# Editing a nanobody against a virion structural protein

Let us begin with the surface that the nanobody covered. On our target, a virion structural protein, the two ends of the chain shown here lay near a patch of beta strands and loops. Together they offered hydrophobic side chains and exposed backbone, with polar and positively charged residues around them.

Here is the target: MATNFKNALGTCGTAQAVAYTAPAGRGTVITSATFCNITDNSTPNVSVSVTSGGVTKHVLFKAMVPANGTLTLKPEAQIVLKPGDTLNVQASAAAAIDYVISATEL

And here is the starting nanobody: QVQLQESGGGLVQAGGSLRLSCAASGTTFKNKLVGWYRQAPGKEREFVATIYLGWFINYADSVKGRFTISRDNAKNTVYLQMNSLKPEDTAVYYCAVHDVYKQEDDYWGQGTQVTVSS

Backbone model:
Amino acid sequence: MATNFKNALGTCGTAQAVAYTAPAGRGTVITSATFCNITDNSTPNVSVSVTSGGVTKHVLFKAMVPANGTLTLKPEAQIVLKPGDTLNVQASAAAAIDYVISATEL
Amino acid sequence: QVQLQESGGGLVQAGGSLRLSCAASGTTFKNKLVGWYRQAPGKEREFVATIYLGWFINYADSVKGRFTISRDNAKNTVYLQMNSLKPEDTAVYYCAVHDVYKQEDDYWGQGTQVTVSS
Repeated sequence: MATNFKNALGTCGTAQAVAYTAPAGRGTVITSATFCNITDNSTPNVSVSVTSGGVTKHVLFKAMVPANGTLTLKPEAQIVLKPGDTLNVQASAAAAIDYVISATEL
Repeated sequence: QVQLQESGGGLVQAGGSLRLSCAASGTTFKNKLVGWYRQAPGKEREFVATIYLGWFINYADSVKGRFTISRDNAKNTVYLQMNSLKPEDTAVYYCAVHDVYKQEDDYWGQGTQVTVSS
């Protein structure tokens, strides 16, 4: 079966932004997502959501990330994106939270 | 030890229907990508249909509207309902399973022959 492994890397901004788009014709399983606080002495929060068919719902809402800490979405969450769905990210502070998203496109 | 066993193949006249089954042992189909592929003599194996989580389903263009993939997790079985069969559907049909969270080879069944006469 022809599956594709993909990564998306970036830094969260203060506005909700797309971090991953499931490509046309392929469903996508989010196999891992990590959110690392790269500041020494602040505790920003991160929000993660899925947009599907014009509807947006949160997987994480204003989840606090301790200084030098990392928040990991557990594999049991089993986030699945239909073609064209997006996984979105937003942080409470700019330049504070890096993300690494791993996915398998079906 | 993972084993996939296809059944339900046979000889059928054009316009007829067959239902293929794929039963698994040594693994579960729940939370795995399961697919049907087919290979006609002298041709490469081609994609027919896949199912993930019971509702994430893809079909090859050549079978859309005629074939339906489904699953029964209690029986650890995936089905392919084939309607409006055509002579070009004649092939050996294979079941395959893939764990999307593991980087390992797919498991394949031994195949079941489907022959559609004109």

Everything I will describe was computed rather than measured: effects on binding were read from predicted complexes and the ratings of their interfaces.

At the start, the binder's L33, Y37, A96 and D106 surrounded the target's first residue, M1. Binder Y52, V100 and Y101 covered target V29 and its neighbours. Numbering runs sequentially along each chain and follows no antibody scheme. Each design made one edit to the best design so far, which I will call the parent.

## 1. V97->F

We begin at the base of CDR3 with V97->F, which was predicted to leave binding about the same. Valine had only grazed target M1, and the larger ring did no more. Elsewhere, binder Y101 picked up target P75, while binder A96 lost its packing against M1. The parent stayed.

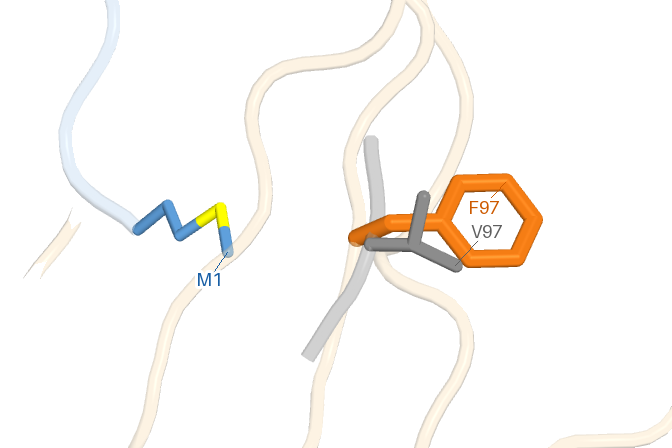
V97->F near target M1, with the old side chain in gray, the new one in orange and the target in blue. The close-ups each come from a single predicted structure, whose polar contacts are dashed; the text counts only contacts that most of the models share.

## 2. N31->S

In CDR1, N31->S made little difference to predicted binding. The asparagine had brushed target Q78, and the shorter serine found no lasting contact. So faint a touch was probably worth little, and the edit was not kept.

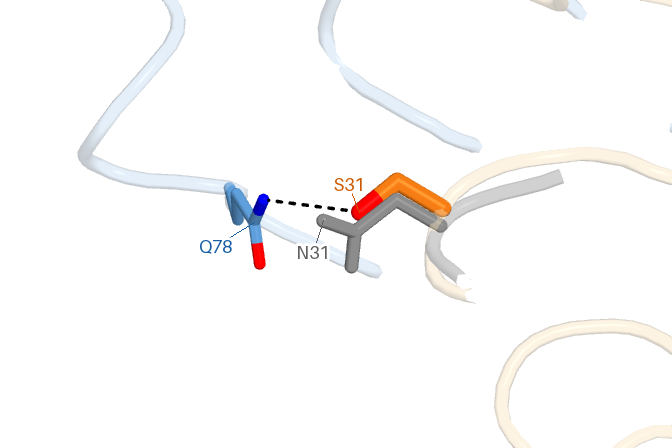
N31->S, shown with target Q78.

## 3. L33->N

L33->N, also in CDR1, was predicted to weaken binding greatly. Leucine had rested against target M1, one hydrophobic side chain on another. With asparagine, the nanobody could not be placed reliably, so I have no new contacts to describe. My inference is that a polar amide made a poor neighbour for methionine.

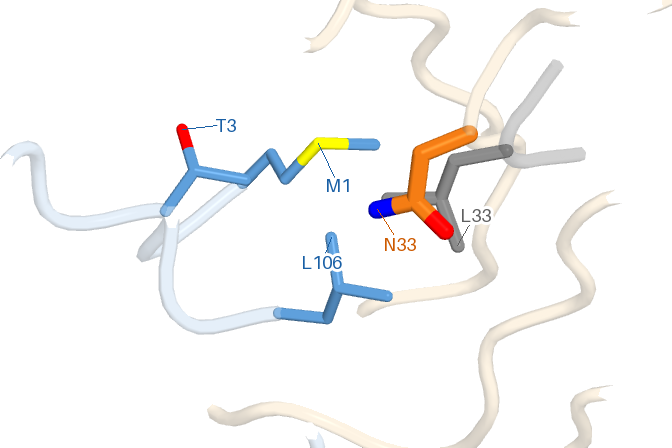
L33->N among target M1, T3 and L106.

## 4. Y52->N

Moving to CDR2, Y52->N sharply weakened predicted binding. The tyrosine had spanned target V29, V80 and L106, and the variant gave no trustworthy arrangement of the complex. A broad ring suits such a hydrophobic patch, whereas asparagine was probably too short and too polar.

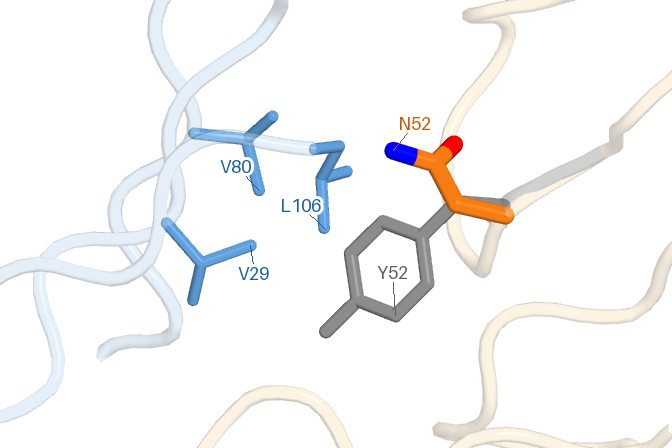
Y52->N laid onto the parent's pose, with target V29, V80 and L106.

## 5. A96->F

A96->F, where CDR3 begins, was predicted to weaken binding severely. Alanine's methyl group had sat against target M1, while phenylalanine left the binding mode uncertain. Both are hydrophobic, so I suspect size: the ring may have taken the space that the methionine occupied.

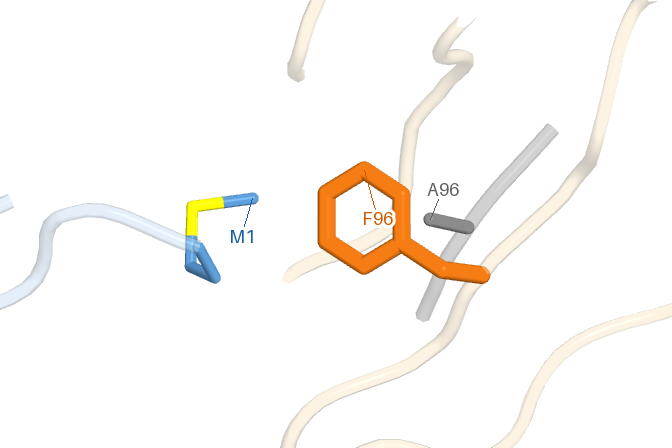
A96->F beside target M1.

## 6. V100->L

With V100->L in CDR3, modelled binding became much weaker. Valine had touched target V29, T104 and L106, and its backbone had hydrogen-bonded to T104. Leucine adds just one carbon and branches farther out, yet no dependable complex emerged. That suggests a close fit with little spare room.

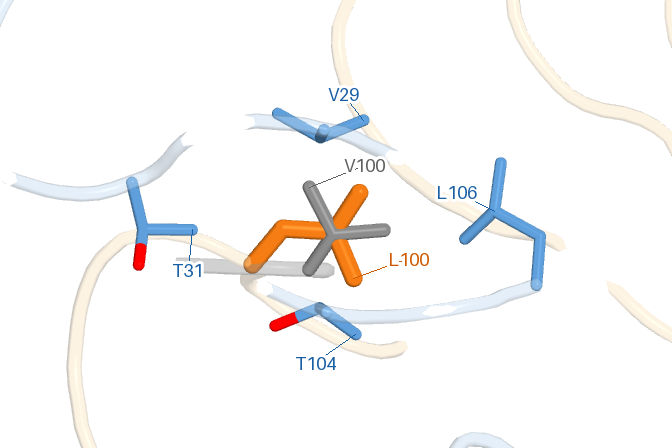
V100->L with target V29, T31, T104 and L106.

## 7. Y101->R

Next door, Y101->R was predicted to weaken binding by a wide margin. Tyrosine had lain across target V29 and T31, and the arginine variant had no convincing placement. A flexible, charged side chain was presumably a poor substitute for a flat ring on this uncharged strand.

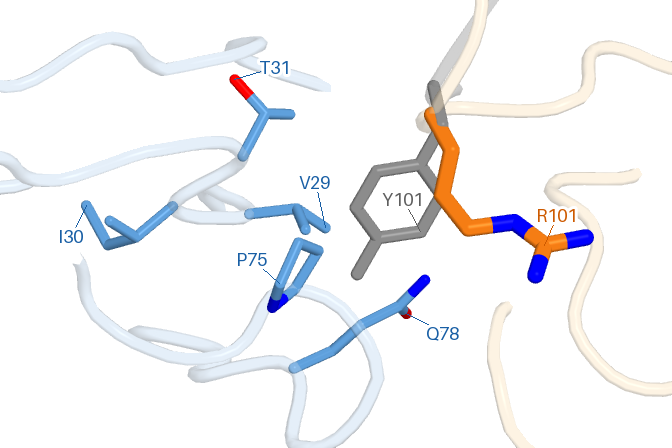
Y101->R with target V29, I30, T31, P75 and Q78.

## 8. V100->G

Back at position 100, V100->G greatly weakened predicted binding. Glycine removed the side chain that had met target V29, T104 and L106, and the docking became unreliable. Lost packing and a floppier loop could both have contributed. Taken with leucine, this pointed to a preference for valine's size and shape.

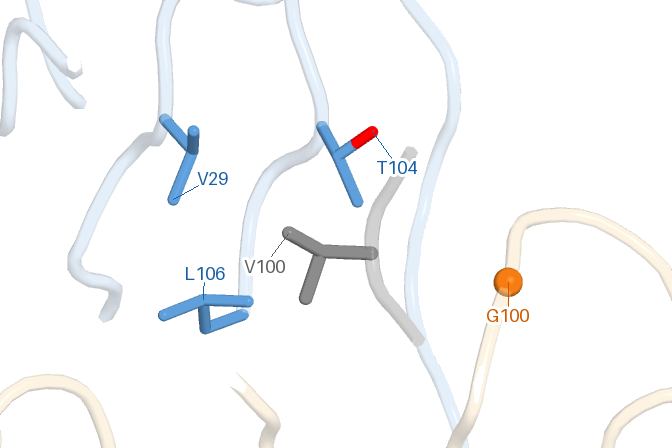
V100->G laid onto the parent's pose, with target V29, T104 and L106.

## 9. D106->N

Late in the binder's CDR3, D106->N was predicted to weaken binding drastically. Aspartate had packed against target M1 and hydrogen-bonded to its backbone. Asparagine has nearly the same shape without the charge, but yielded no credible pose. Perhaps the negative charge complemented the amino terminus of the modelled target chain.

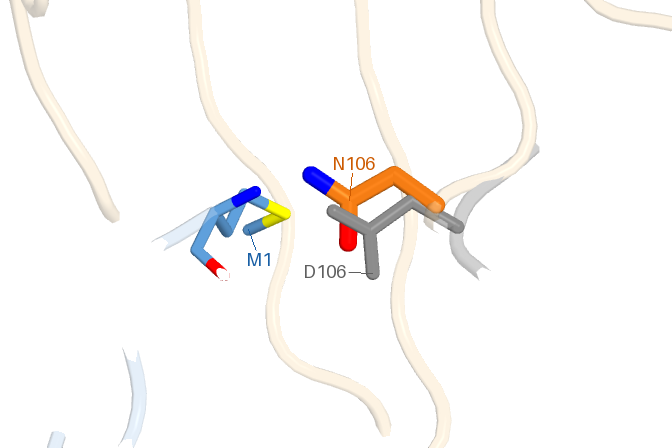
D106->N laid onto the parent's pose, beside target M1.

## 10. N58->R

N58->R, in CDR2 of what was still the starting sequence, was predicted to strengthen binding. Asparagine had scarcely reached target G25. Arginine hydrogen-bonded to the backbones of target A2 and L106, bridging the two ends of the chain, and leaned on target R26 despite their shared positive charge.

Elsewhere, binder Y37 gained a hydrogen bond to the A2 backbone, and binder Y101 met target Q78. Binder V100 lost its hydrogen bond to target T104, and binder Q103 left target F5. The gains apparently outweighed these losses and any repulsion. This design became the parent.

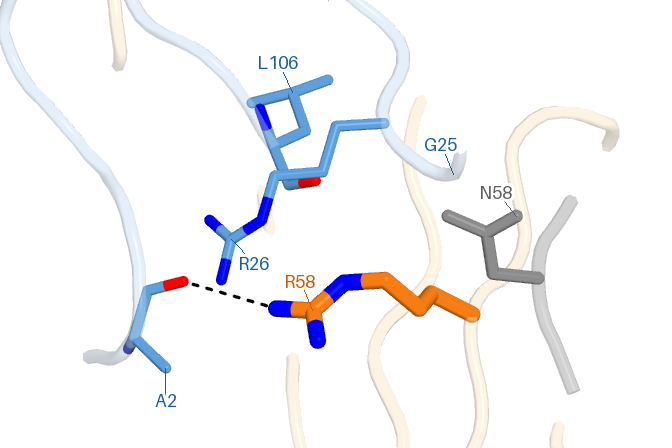
N58->R among target A2, G25, R26 and L106.

## 11. R58->W

At the same position, R58->W left predicted binding far weaker than in the new parent. Arginine had bonded to target A2 and L106, whereas with tryptophan the complex was poorly defined. Like the original asparagine, tryptophan lacks arginine's combination of long, flexible reach and multiple hydrogen-bond donors, which may explain the preference.

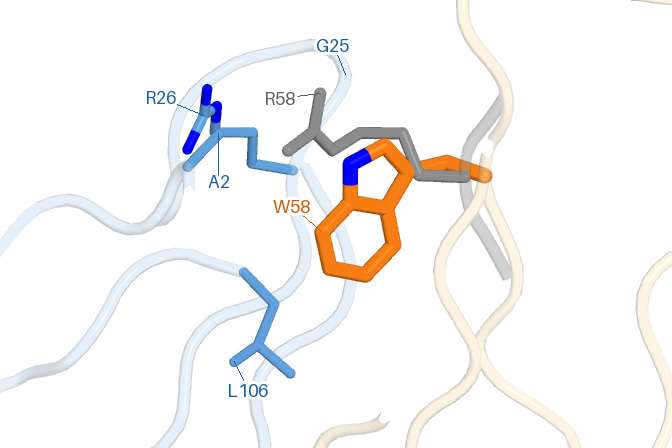
R58->W laid onto the parent's pose, with target A2, G25, R26 and L106.

## 12. G35->K

G35->K, at the end of CDR1, was predicted to weaken binding heavily. Glycine had made only glancing contact with target M1, and with lysine no clear binding mode remained. The absence of a side chain may have been what left room for the methionine.

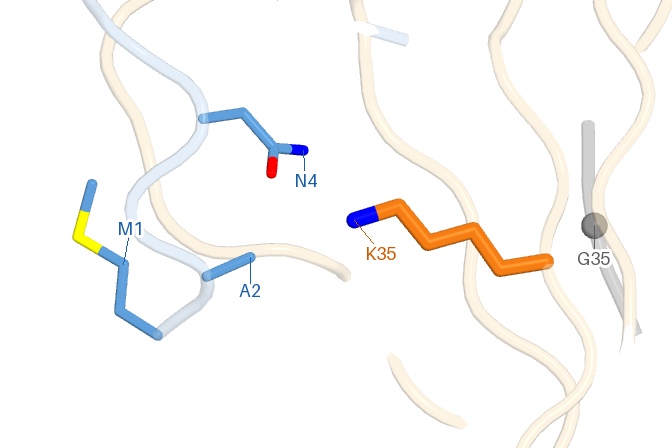
G35->K near target M1, A2 and N4.

## 13. H98->K

In CDR3, H98->K strengthened predicted binding. Histidine had hardly met target M1, but lysine settled against both M1 and T3. Since the new contacts were packing contacts, I would tentatively credit its long, flexible carbon chain more than its charge. The edit joined R58 in the parent.

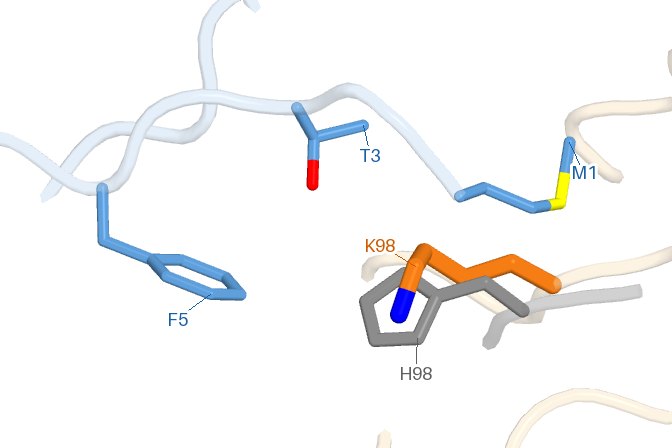
H98->K with target M1, T3 and F5.

## 14. Y101->H

Y101->H, again in CDR3, was predicted to weaken binding. In this parent, tyrosine covered target V29, T31 and P75, while histidine packed only against Q78. The smaller, more polar ring seemed unable to cover the same surface. As with arginine earlier, tyrosine was retained.

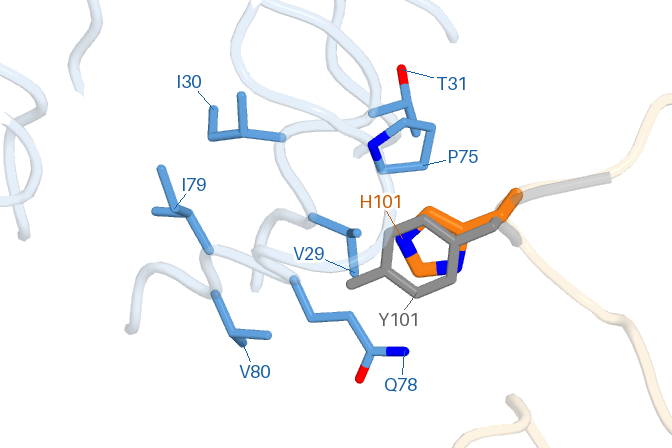
Y101->H with nearby target residues, including V29, T31, P75 and Q78.

## 15. Y52->V

Returning to CDR2, Y52->V made modelled binding much weaker. Valine held on to target L106 but lost V29 and V80, and binder Y37 and R58 both lost their hydrogen bonds to target A2. Binder N31 and L53 gained contacts with target Q78, and binder V100 regained its bond to target T104, without making up the difference. Hydrophobicity alone was apparently insufficient: both replacements at position 52 lacked the ring's breadth.

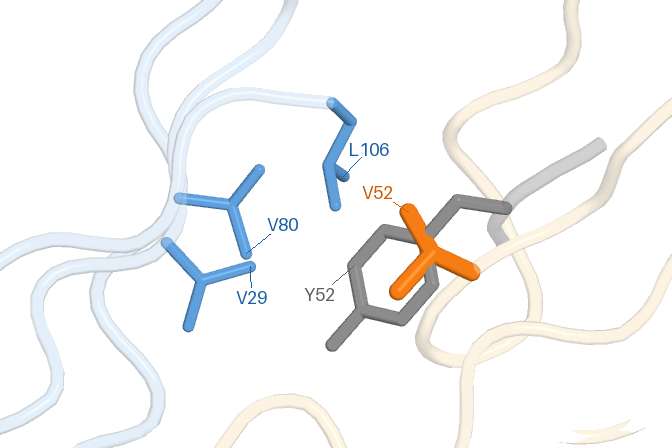
Y52->V with target V29, V80 and L106.

## 16. F56->I

F56->I, farther along CDR2, was predicted to strengthen binding. Phenylalanine had touched target R26, G27, P83 and L106, and isoleucine kept only L106. An aliphatic side chain is a reasonable partner for leucine, but the contacts do not explain the gain. I56 was carried forward with R58 and K98.

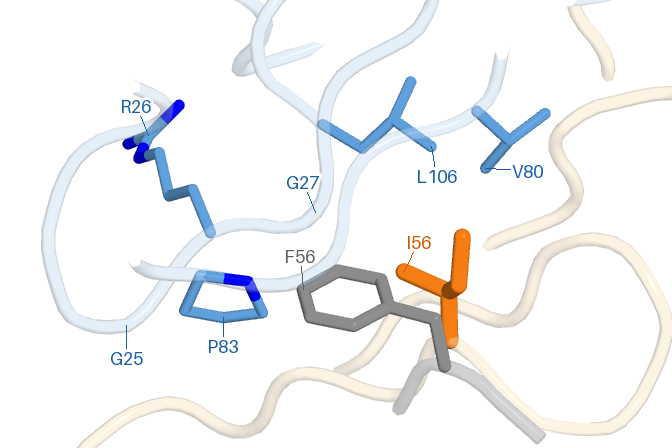
F56->I with target G25, R26, G27, V80, P83 and L106.

## 17. G54->D

Predicted binding was essentially unchanged by G54->D in CDR2. Neither glycine nor aspartate held a consistent contact with the target, so the added charge probably faced solvent. The parent kept its glycine.

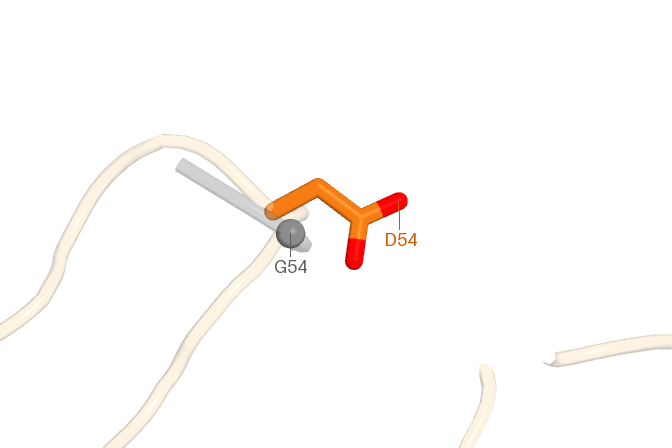
G54->D, with no target residue close enough to be drawn.

## 18. G35->P

G35->P in CDR1 was predicted to weaken binding sharply. Glycine's light touch on target M1 disappeared, binder L33 and Y37 lost their packing on M1, and Y37 lost its hydrogen bond to target A2. New contacts from binder I56 to target V80 and from binder V100 to target T104 did not compensate. Proline may have distorted the backbone or, as suspected for lysine, crowded the methionine's space.

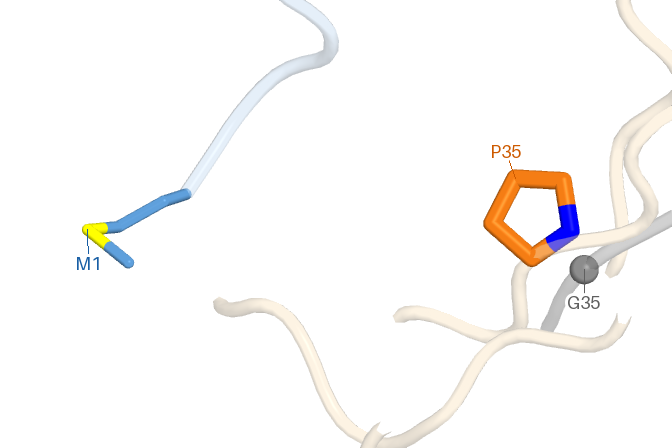
G35->P, shown with target M1.

## 19. W55->K

W55->K in CDR2 left predicted binding about where it was. Tryptophan had rested on target V80 and K82, while lysine made no persistent contact. That packing seemed dispensable, but the edit offered no clear gain and was not kept.

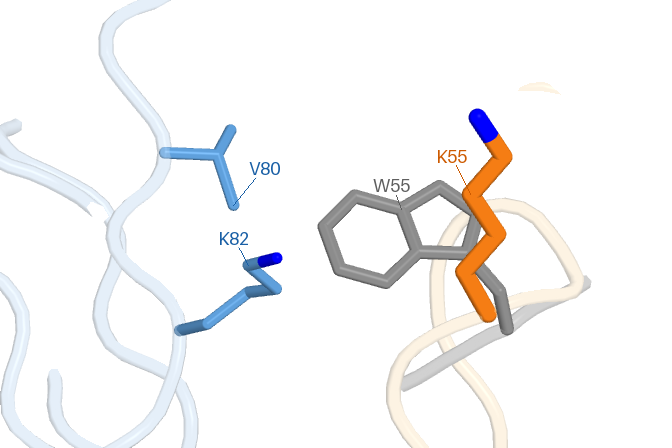
W55->K with target V80 and K82.

## What this target wants from a binder

The best design overall was design 16, carrying F56->I, N58->R and H98->K. It was predicted to bind far more strongly than the starting nanobody, although its interface was modelled with only moderate confidence.

Here is its sequence: QVQLQESGGGLVQAGGSLRLSCAASGTTFKNKLVGWYRQAPGKEREFVATIYLGWIIRYADSVKGRFTISRDNAKNTVYLQMNSLKPEDTAVYYCAVKDVYKQEDDYWGQGTQVTVSS

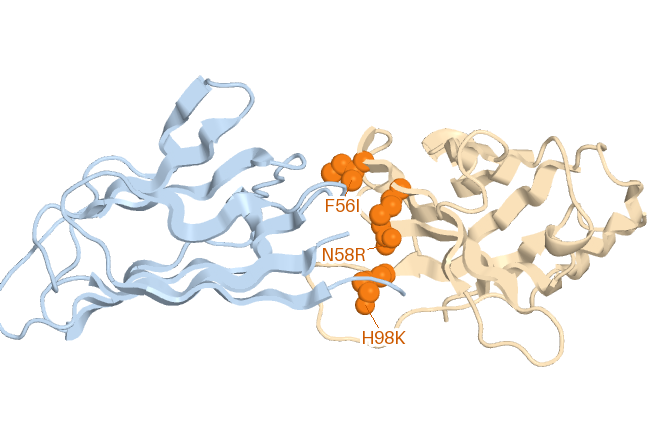
The whole final complex, with the target in pale blue, the binder in pale orange and the side chains that differ from the start as orange spheres.

So what should we take away? First, the predictions favored a snug pocket for target M1, lined by binder L33, Y37, A96, K98, D106 and W108. They preferred a hydrophobic side chain at 33, very small residues at 35 and 96, a long, flexible one at 98 and an acid at 106.

Second, they favored well-fitted hydrophobic cover around target V29 and L106: broad aromatic rings at binder 52 and 101, valine at 100 and isoleucine at 56. Third, they favored a long hydrogen-bond donor at binder 58, where arginine reached backbone at both ends of the target chain.

Binder positions 31, 54, 55 and 97 each tolerated the one substitution tried. By contrast, the predictions argued against crowding the methionine pocket, making position 33 polar, neutralizing D106, shrinking the tyrosines at 52 and 101, or changing the size of V100.